# Mutating a nanobody against a Planctomycetaceae plasmid stabilization system protein

The target is a plasmid stabilization system protein from Planctomycetaceae, possibly a single domain of it: MKHFVNLLPDAERELTEIWLAADDRDAVTEAADRIEKALAHDPASFGESRGDGSRISFAPPLAVRFSVMVDDRRVDLGHFWQIADRSR

The starting nanobody, numbered sequentially along the chain: QVQLVESGGGLVQAGGSLRLSCAASGITFDDHSMAWYRQDPGKQRALVARILSSGTAFYDDSVKGRFTISRDNAKNTVHLQMNSLKPEDTAVYYCNAKEAGVEPEYWGQGTQVTVSS

This is the structural model for those sequences.
Amino acid sequence: MKHFVNLLPDAERELTEIWLAADDRDAVTEAADRIEKALAHDPASFGESRGDGSRISFAPPLAVRFSVMVDDRRVDLGHFWQIADRSR
Amino acid sequence: QVQLVESGGGLVQAGGSLRLSCAASGITFDDHSMAWYRQDPGKQRALVARILSSGTAFYDDSVKGRFTISRDNAKNTVHLQMNSLKPEDTAVYYCNAKEAGVEPEYWGQGTQVTVSS
């Protein structure tokens, strides 16, 4: 059962800015694709829970903060940011 | 057999609009990101816009705010709404299908867009 992945305005803007500035735009699109597919399939097992009900997940070069609206079968993507090439 | 068929190109005056369409067959459309590229004579194909299976879209700076990429996963089609066209938008436009982590990507035969001043 798939969830609807909803790209909120801040996340859309941040992802666009990361993509435009990227040396490897394909890596950014592949990471975004992987994140969105994973969240559509099983958002509860993806990423780490935060104390405010949001979750964070990583697919380098991207990180995402998201919230799962279980009753609506929807995932809201709130923020994207770029993570460093170095391992963290 | 994979097939991407573009339509909707043509001649239009500057300031006008066109809507390009690409019908896909022979792929699992929901698994592919879809894109429009353009090619100028003597140059490599350049990405104009890409849309992920989720509907997330990326645009080259030169077209942002004027072009809109969209997809209909039920009909296996991708579209490019081209508004406020400029003579520099004149090019052959190609439909592209790509799946992350999978080597083959697919191309249409291209459709000519010509914008006269």

All structures and binding effects here are computed estimates that still need experimental confirmation.

## CDR2 and the target's Leu7 and Glu36

Step 1 was Leu52Gln + Thr56Phe. Binder Leu52 rested against target Ala32 and Asp33, while Thr56 touched target Leu7 and hydrogen-bonded to Glu36. With this pair, predicted affinity rose sharply, and the variant became the working design.

Gln52 hydrogen-bonded to target Asp33 and lay against Glu36, which also gained bonds from binder Ser53 and Ser54. Phe56 spread across target Leu7, Glu12 and Leu15. An amide probably suited the acidic patch and a ring the leucines, though neither mutation can be credited separately.

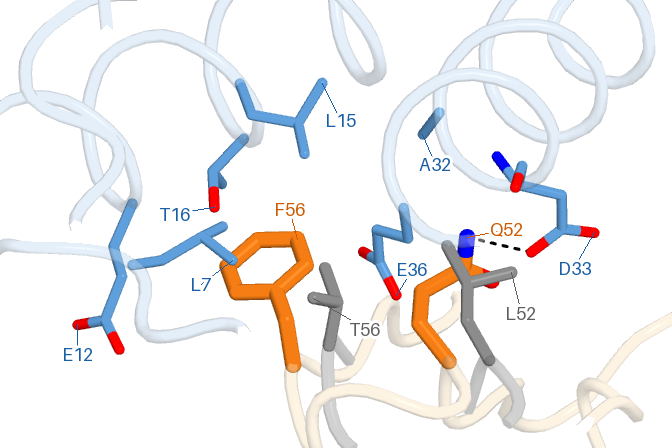
Leu52Gln + Thr56Phe near target Leu7, Leu15, Asp33 and Glu36, with old side chains gray, new ones orange and target residues blue. The close-ups each come from a single predicted structure, whose polar contacts are dashed; the text follows the consensus of the predictions, so the two can differ.

Step 2, Phe56Arg + Tyr59Asp, replaced that ring and a tyrosine that grazed target Trp19. Modelled binding was far weaker than for the working design. No reliable pose emerged; putting charges beside greasy surfaces may have been costly.

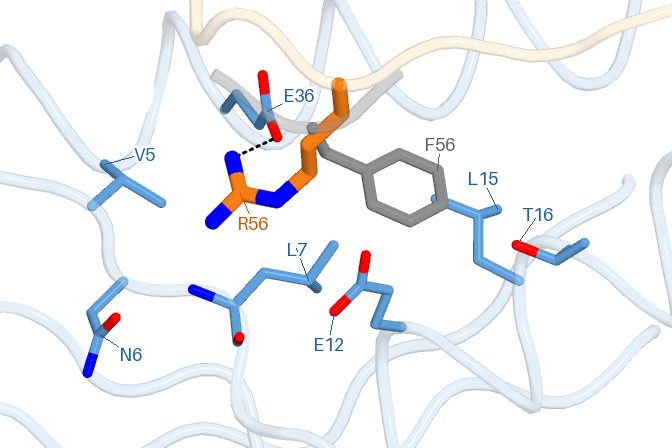
Phe56Arg near target Leu7, Glu12 and Leu15.

## CDR1, CDR3 and the charged surface

Step 3 was Asp31Gly + Ser33Glu. Binder Asp31 formed a salt bridge with target Lys2, and Ser33 hydrogen-bonded to target Asp33. Following these mutations, the complex showed badly impaired predicted binding. The pose was uncertain, but removing a charge pair and placing acid beside acid could both have hurt.

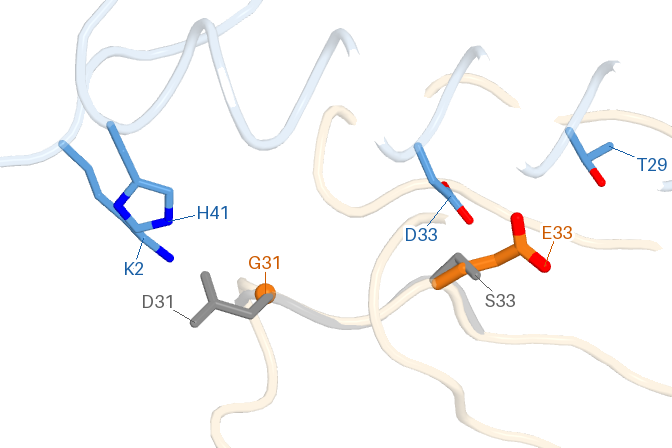
Asp31Gly + Ser33Glu overlaid on the earlier pose, near target Lys2 and Asp33.

Step 4 was Asp30Val + Gly101Asn. Binder Asp30 brushed target Lys2, and the Gly101 backbone hydrogen-bonded to target Glu30. The binder's computed affinity fell steeply, with no trustworthy pose. Perhaps CDR3 needed glycine's flexibility, but either mutation could have been responsible.

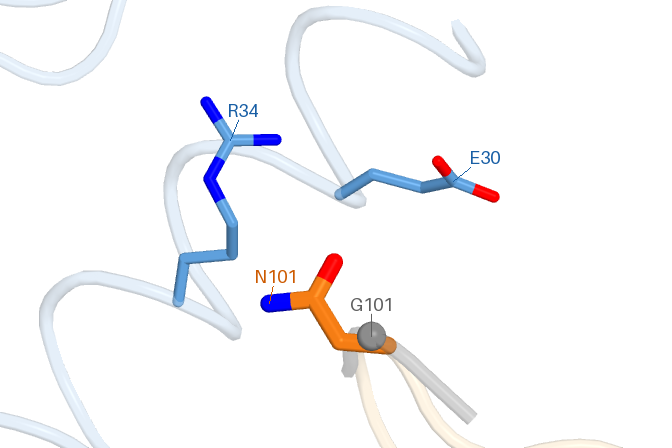
Gly101Asn near target Glu30 and Arg34.

Step 5 was Arg50Lys + Ala100Leu. Binder Arg50 leaned on target Thr29, while Ala100 nestled against target Asp33 and Arg34 and made a backbone hydrogen bond to Lys37. A binder carrying both was expected to lose much of its affinity.

Lys50 still met Thr29, and Leu100 touched Arg34 and Lys37. However, the backbone bond and the Asp33 contact disappeared, as did binder Glu99's salt bridge to target Lys37. The bulkier leucine may have pushed CDR3 off the helix.

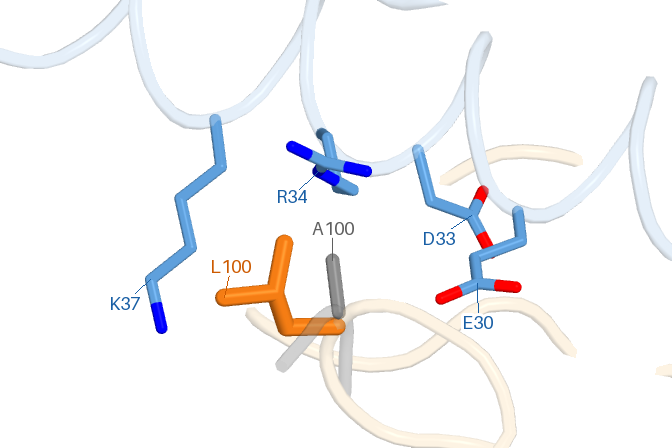
Ala100Leu near target Asp33, Arg34 and Lys37.

## CDR2 from position 50 to 59

Step 6, Arg50Leu + Tyr59Arg, changed the binder's contact with target Thr29 and its glancing one with Trp19. With these mutations, predicted affinity dropped heavily.

Leu50 kept the Thr29 contact, and Arg59 only skimmed target Trp19 and Leu20. Binder Gln52 shifted toward target Asp33 and the Thr29 backbone, while Gln52, Ser53 and Ser54 each lost an interaction with Glu36. That loosened grip could explain the drop.

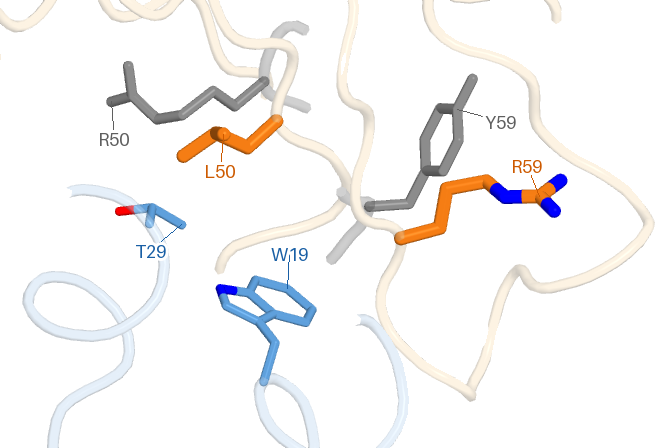
Arg50Leu + Tyr59Arg near target Trp19 and Thr29.

Step 7 was Tyr59Val alone, at the same marginal contact with target Trp19. Binding seemed stronger in the model, and this became the working design. Val59 merely brushed target Trp19 and Leu20, so contacts did not explain the gain. Valine's liking for beta strands may have helped support the loop.

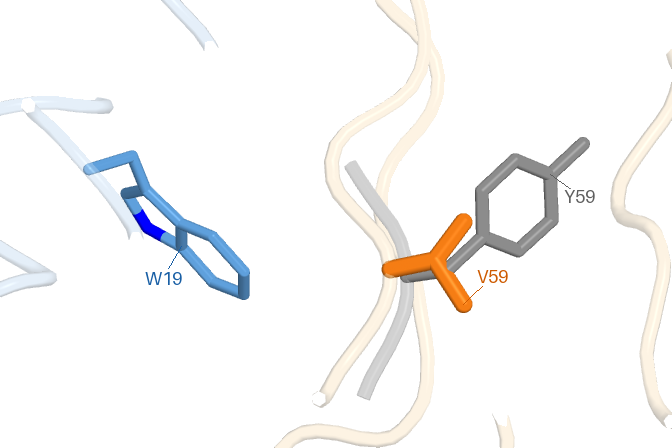
Tyr59Val near target Trp19.

Step 8 was Phe56Leu + Phe58Tyr. Binder Phe56 covered target Leu7, Glu12 and Leu15, and Phe58 lay against target Leu15, Trp19 and Thr29. The resulting complex showed much poorer computed binding and no dependable pose. Either the lost ring or the added hydroxyl might have disturbed the hydrophobic contact.

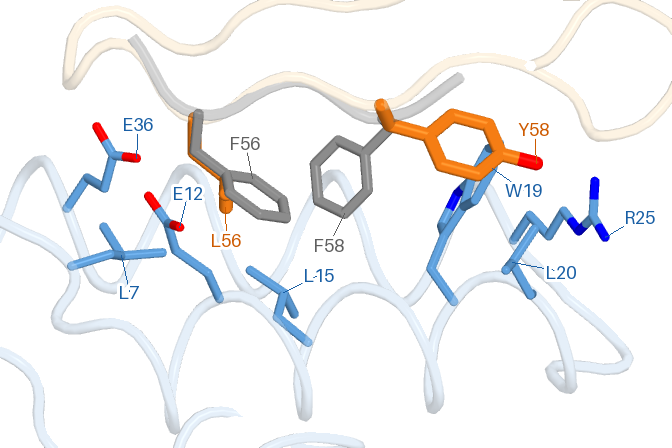
Phe56Leu + Phe58Tyr overlaid on the earlier pose, near target Leu7, Leu15 and Trp19.

Step 9, Ser53Arg + Phe56Leu, combined the same ring replacement with a change to a serine that barely reached target Glu36. Modified this way, the binder lost a great deal of predicted affinity.

Leu56 held target Glu12 and Leu15 but no longer reached Leu7. Arg53 formed a salt bridge with target Asp33 yet sat near the like-charged Lys2, whose bridge to binder Asp31 broke. Reduced packing and repulsion probably outweighed the new charge pair.

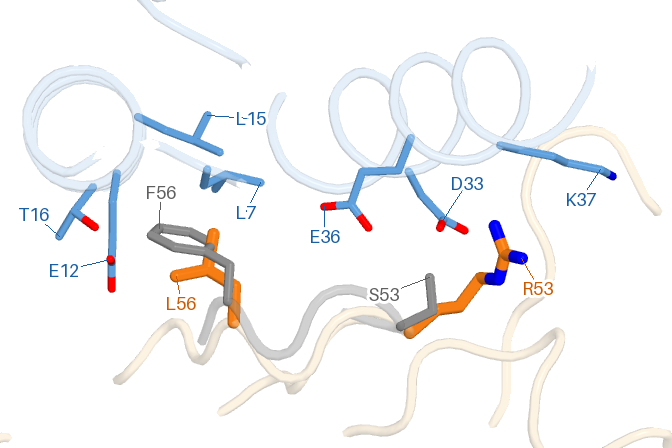
Ser53Arg + Phe56Leu near target Leu7, Leu15 and Asp33.

## Around the target's Thr29 and Asp33

Step 10 was Ser33Asp, at a binder serine that now only lightly touched target Asp33. Carrying it, the binder was expected to bind far more weakly. No pose could be trusted, but repulsion from the target's aspartate would fit both this result and step 3.

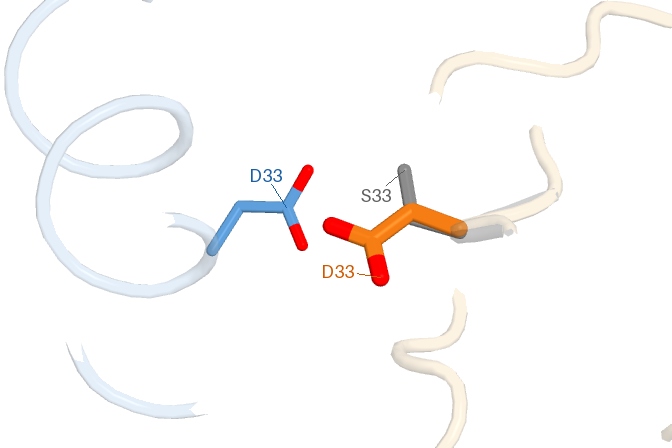
Ser33Asp overlaid on the earlier pose, near target Asp33.

Step 11 was Arg50Gln, where the arginine by now only grazed target Thr29. With this mutation, predicted affinity decreased.

Gln50 settled against Thr29, binder Ser33 and Gln52 hydrogen-bonded to target Asp33, and Glu99 leaned on target Lys37. Meanwhile, binder Lys98 lost its salt bridge to target Glu30, and Ala100 its backbone bond to Asp33. The CDR3 losses apparently outweighed the gains.

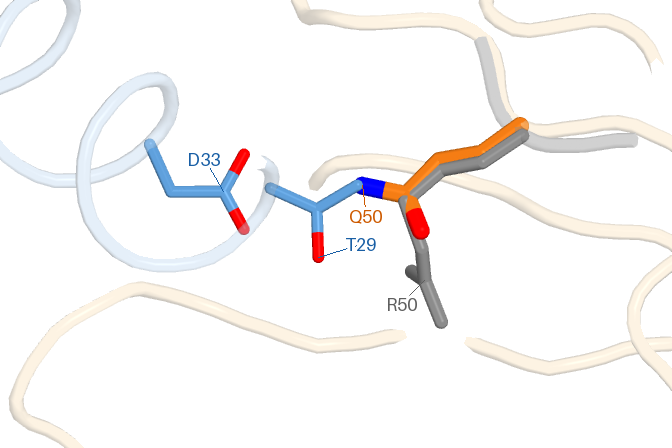
Arg50Gln near target Thr29 and Asp33.

## The CDR2 rings and neighbouring contacts

Step 12, Phe56Thr + Val102Gln, replaced the ring over target Leu7, Glu12 and Leu15 and a valine just touching target Lys37. Modelled binding strength looked far below the working design's.

Thr56 touched Leu7 and hydrogen-bonded to target Glu36 but left Glu12 and Leu15 uncovered, and Gln102 found no steady partner. Binder Ser54 and Ala100 lost their backbone bonds to the target, although Asp31 and Gln52 gained bonds. Again, the missing ring was a plausible cause.

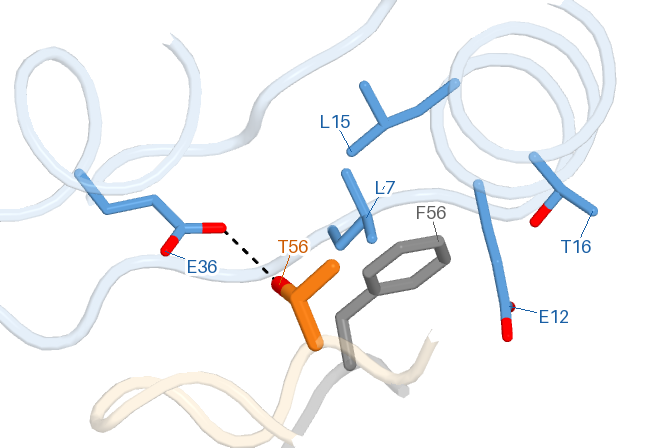
Phe56Thr near target Leu7, Leu15 and Glu36.

Step 13 was Phe58Tyr + Val59Ile. Binder Phe58 sat against target Leu15, Trp19 and Thr29, and Val59 skimmed Trp19 and Leu20. Following the pair, predicted binding was essentially unchanged, and the working design was kept.

Tyr58 preserved all three ring contacts, while Ile59 stayed peripheral. The hydroxyl seemed tolerable, which pointed to Phe56Leu as the likelier problem in step 8.

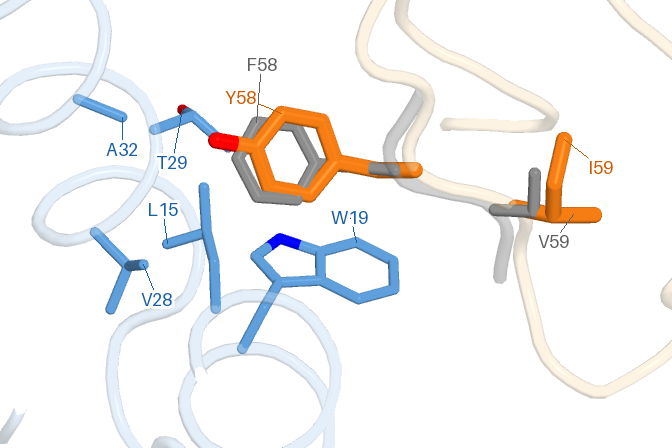
Phe58Tyr + Val59Ile near target Leu15, Trp19 and Thr29.

Step 14 was Ser54Val + Glu99Ser. Binder Ser54 hydrogen-bonded to target Glu36 through both backbone and side chain, and Glu99 formed a salt bridge with target Lys37. The binder's computed affinity plunged, and no convincing pose was found. Removing two polar anchors together probably cost too much.

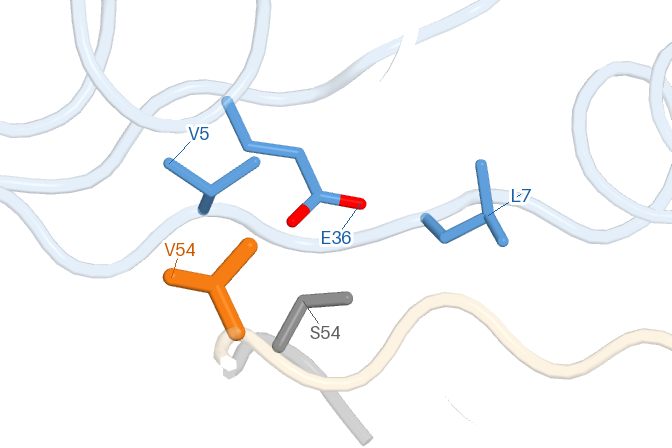
Ser54Val near target Val5, Leu7 and Glu36.

Step 15 was Val59Ile alone, at the fringe of target Trp19 and Leu20. With it, affinity was expected to hold about steady, and valine stayed. Ile59 brushed the same two residues, so its extra carbon apparently added little.

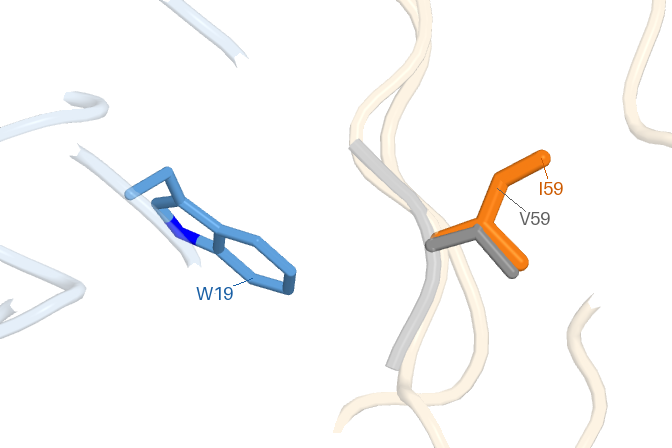
Val59Ile near target Trp19.

## The loops along the target's Thr29 to Lys37 helix

Step 16 was Arg50Gln + Ser53Pro, at binder residues that only grazed target Thr29 and Glu36, respectively. With both mutations, predicted affinity increased, and the variant became the working design.

Gln50 lay against Thr29 and now hydrogen-bonded to target Asp33, while Pro53 hardly touched Glu36. The other gains and losses matched step 11. Since Arg50Gln alone had been unfavorable, proline made the difference in this background, perhaps by stiffening CDR2 and positioning the glutamine. Proline was never tested alone.

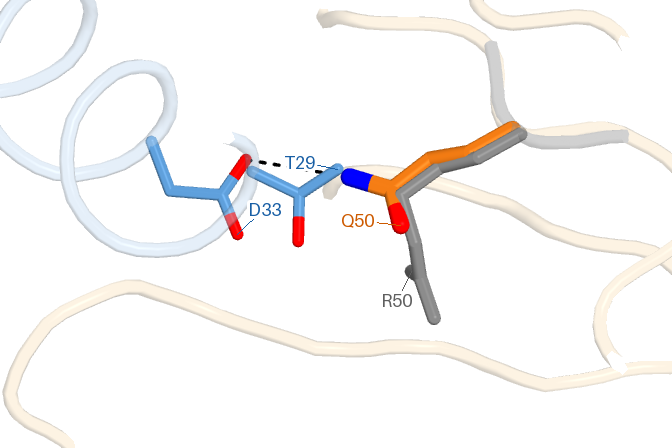
Arg50Gln near target Thr29 and Asp33.

Step 17, Asp31Gln + Val102Tyr, replaced the binder's salt-bridge partner for target Lys2 and the valine that brushed target Lys37. Modelled binding appeared far weaker than for the working design, with no reliable pose. Losing the charge pair may have mattered, as may crowding by tyrosine.

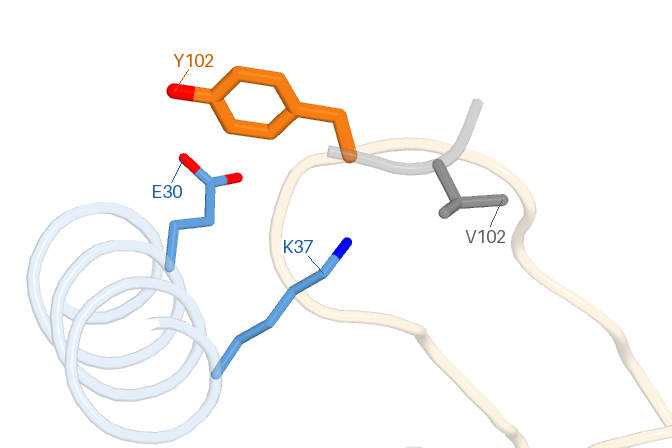
Val102Tyr overlaid on the earlier pose, near target Glu30 and Lys37.

## The resulting complex

The best design came from step 16 and carried Arg50Gln + Leu52Gln + Ser53Pro + Thr56Phe + Tyr59Val. It had a confidently modelled interface and was predicted to bind far better than the starting nanobody.

Its sequence: QVQLVESGGGLVQAGGSLRLSCAASGITFDDHSMAWYRQDPGKQRALVAQIQPSGFAFVDDSVKGRFTISRDNAKNTVHLQMNSLKPEDTAVYYCNAKEAGVEPEYWGQGTQVTVSS

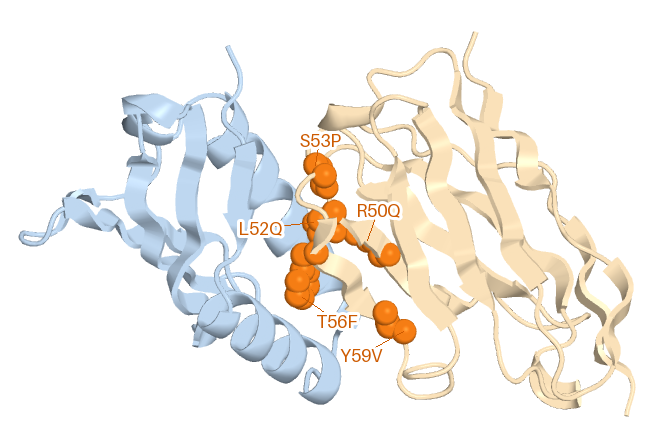
The whole final complex, with the target pale blue, the binder pale orange and side chains that differ from the start as orange spheres.

## What this target wants

The predictions favored two aromatic rings in CDR2. Binder Phe56 covered target Leu7, Glu12, Leu15 and Thr16, and every variant replacing it did much worse, though each carried a second mutation. Position 58, against target Leu15, Trp19, Thr29 and Ala32, accepted phenylalanine or tyrosine. At 59, valine or isoleucine was preferred.

Facing target Asp33 and Glu36, the models favored neutral hydrogen-bonding side chains: binder Ser33, Gln52 and Ser54, plus Gln50 when accompanied by Pro53. Acids belonged opposite the target's basic residues, with binder Asp31 at Lys2, Asp60 and Asp61 at Arg25, and Glu99 at Lys37. A small Ala100 appeared to let CDR3 sit close to the helix.

The clearest thing to avoid was an acid at binder position 33. With less certainty, since the mutations came in pairs, the predictions also argued against bulk at 100, arginine at 53, and giving up Asp31, Ser54, Glu99 or the ring at 56.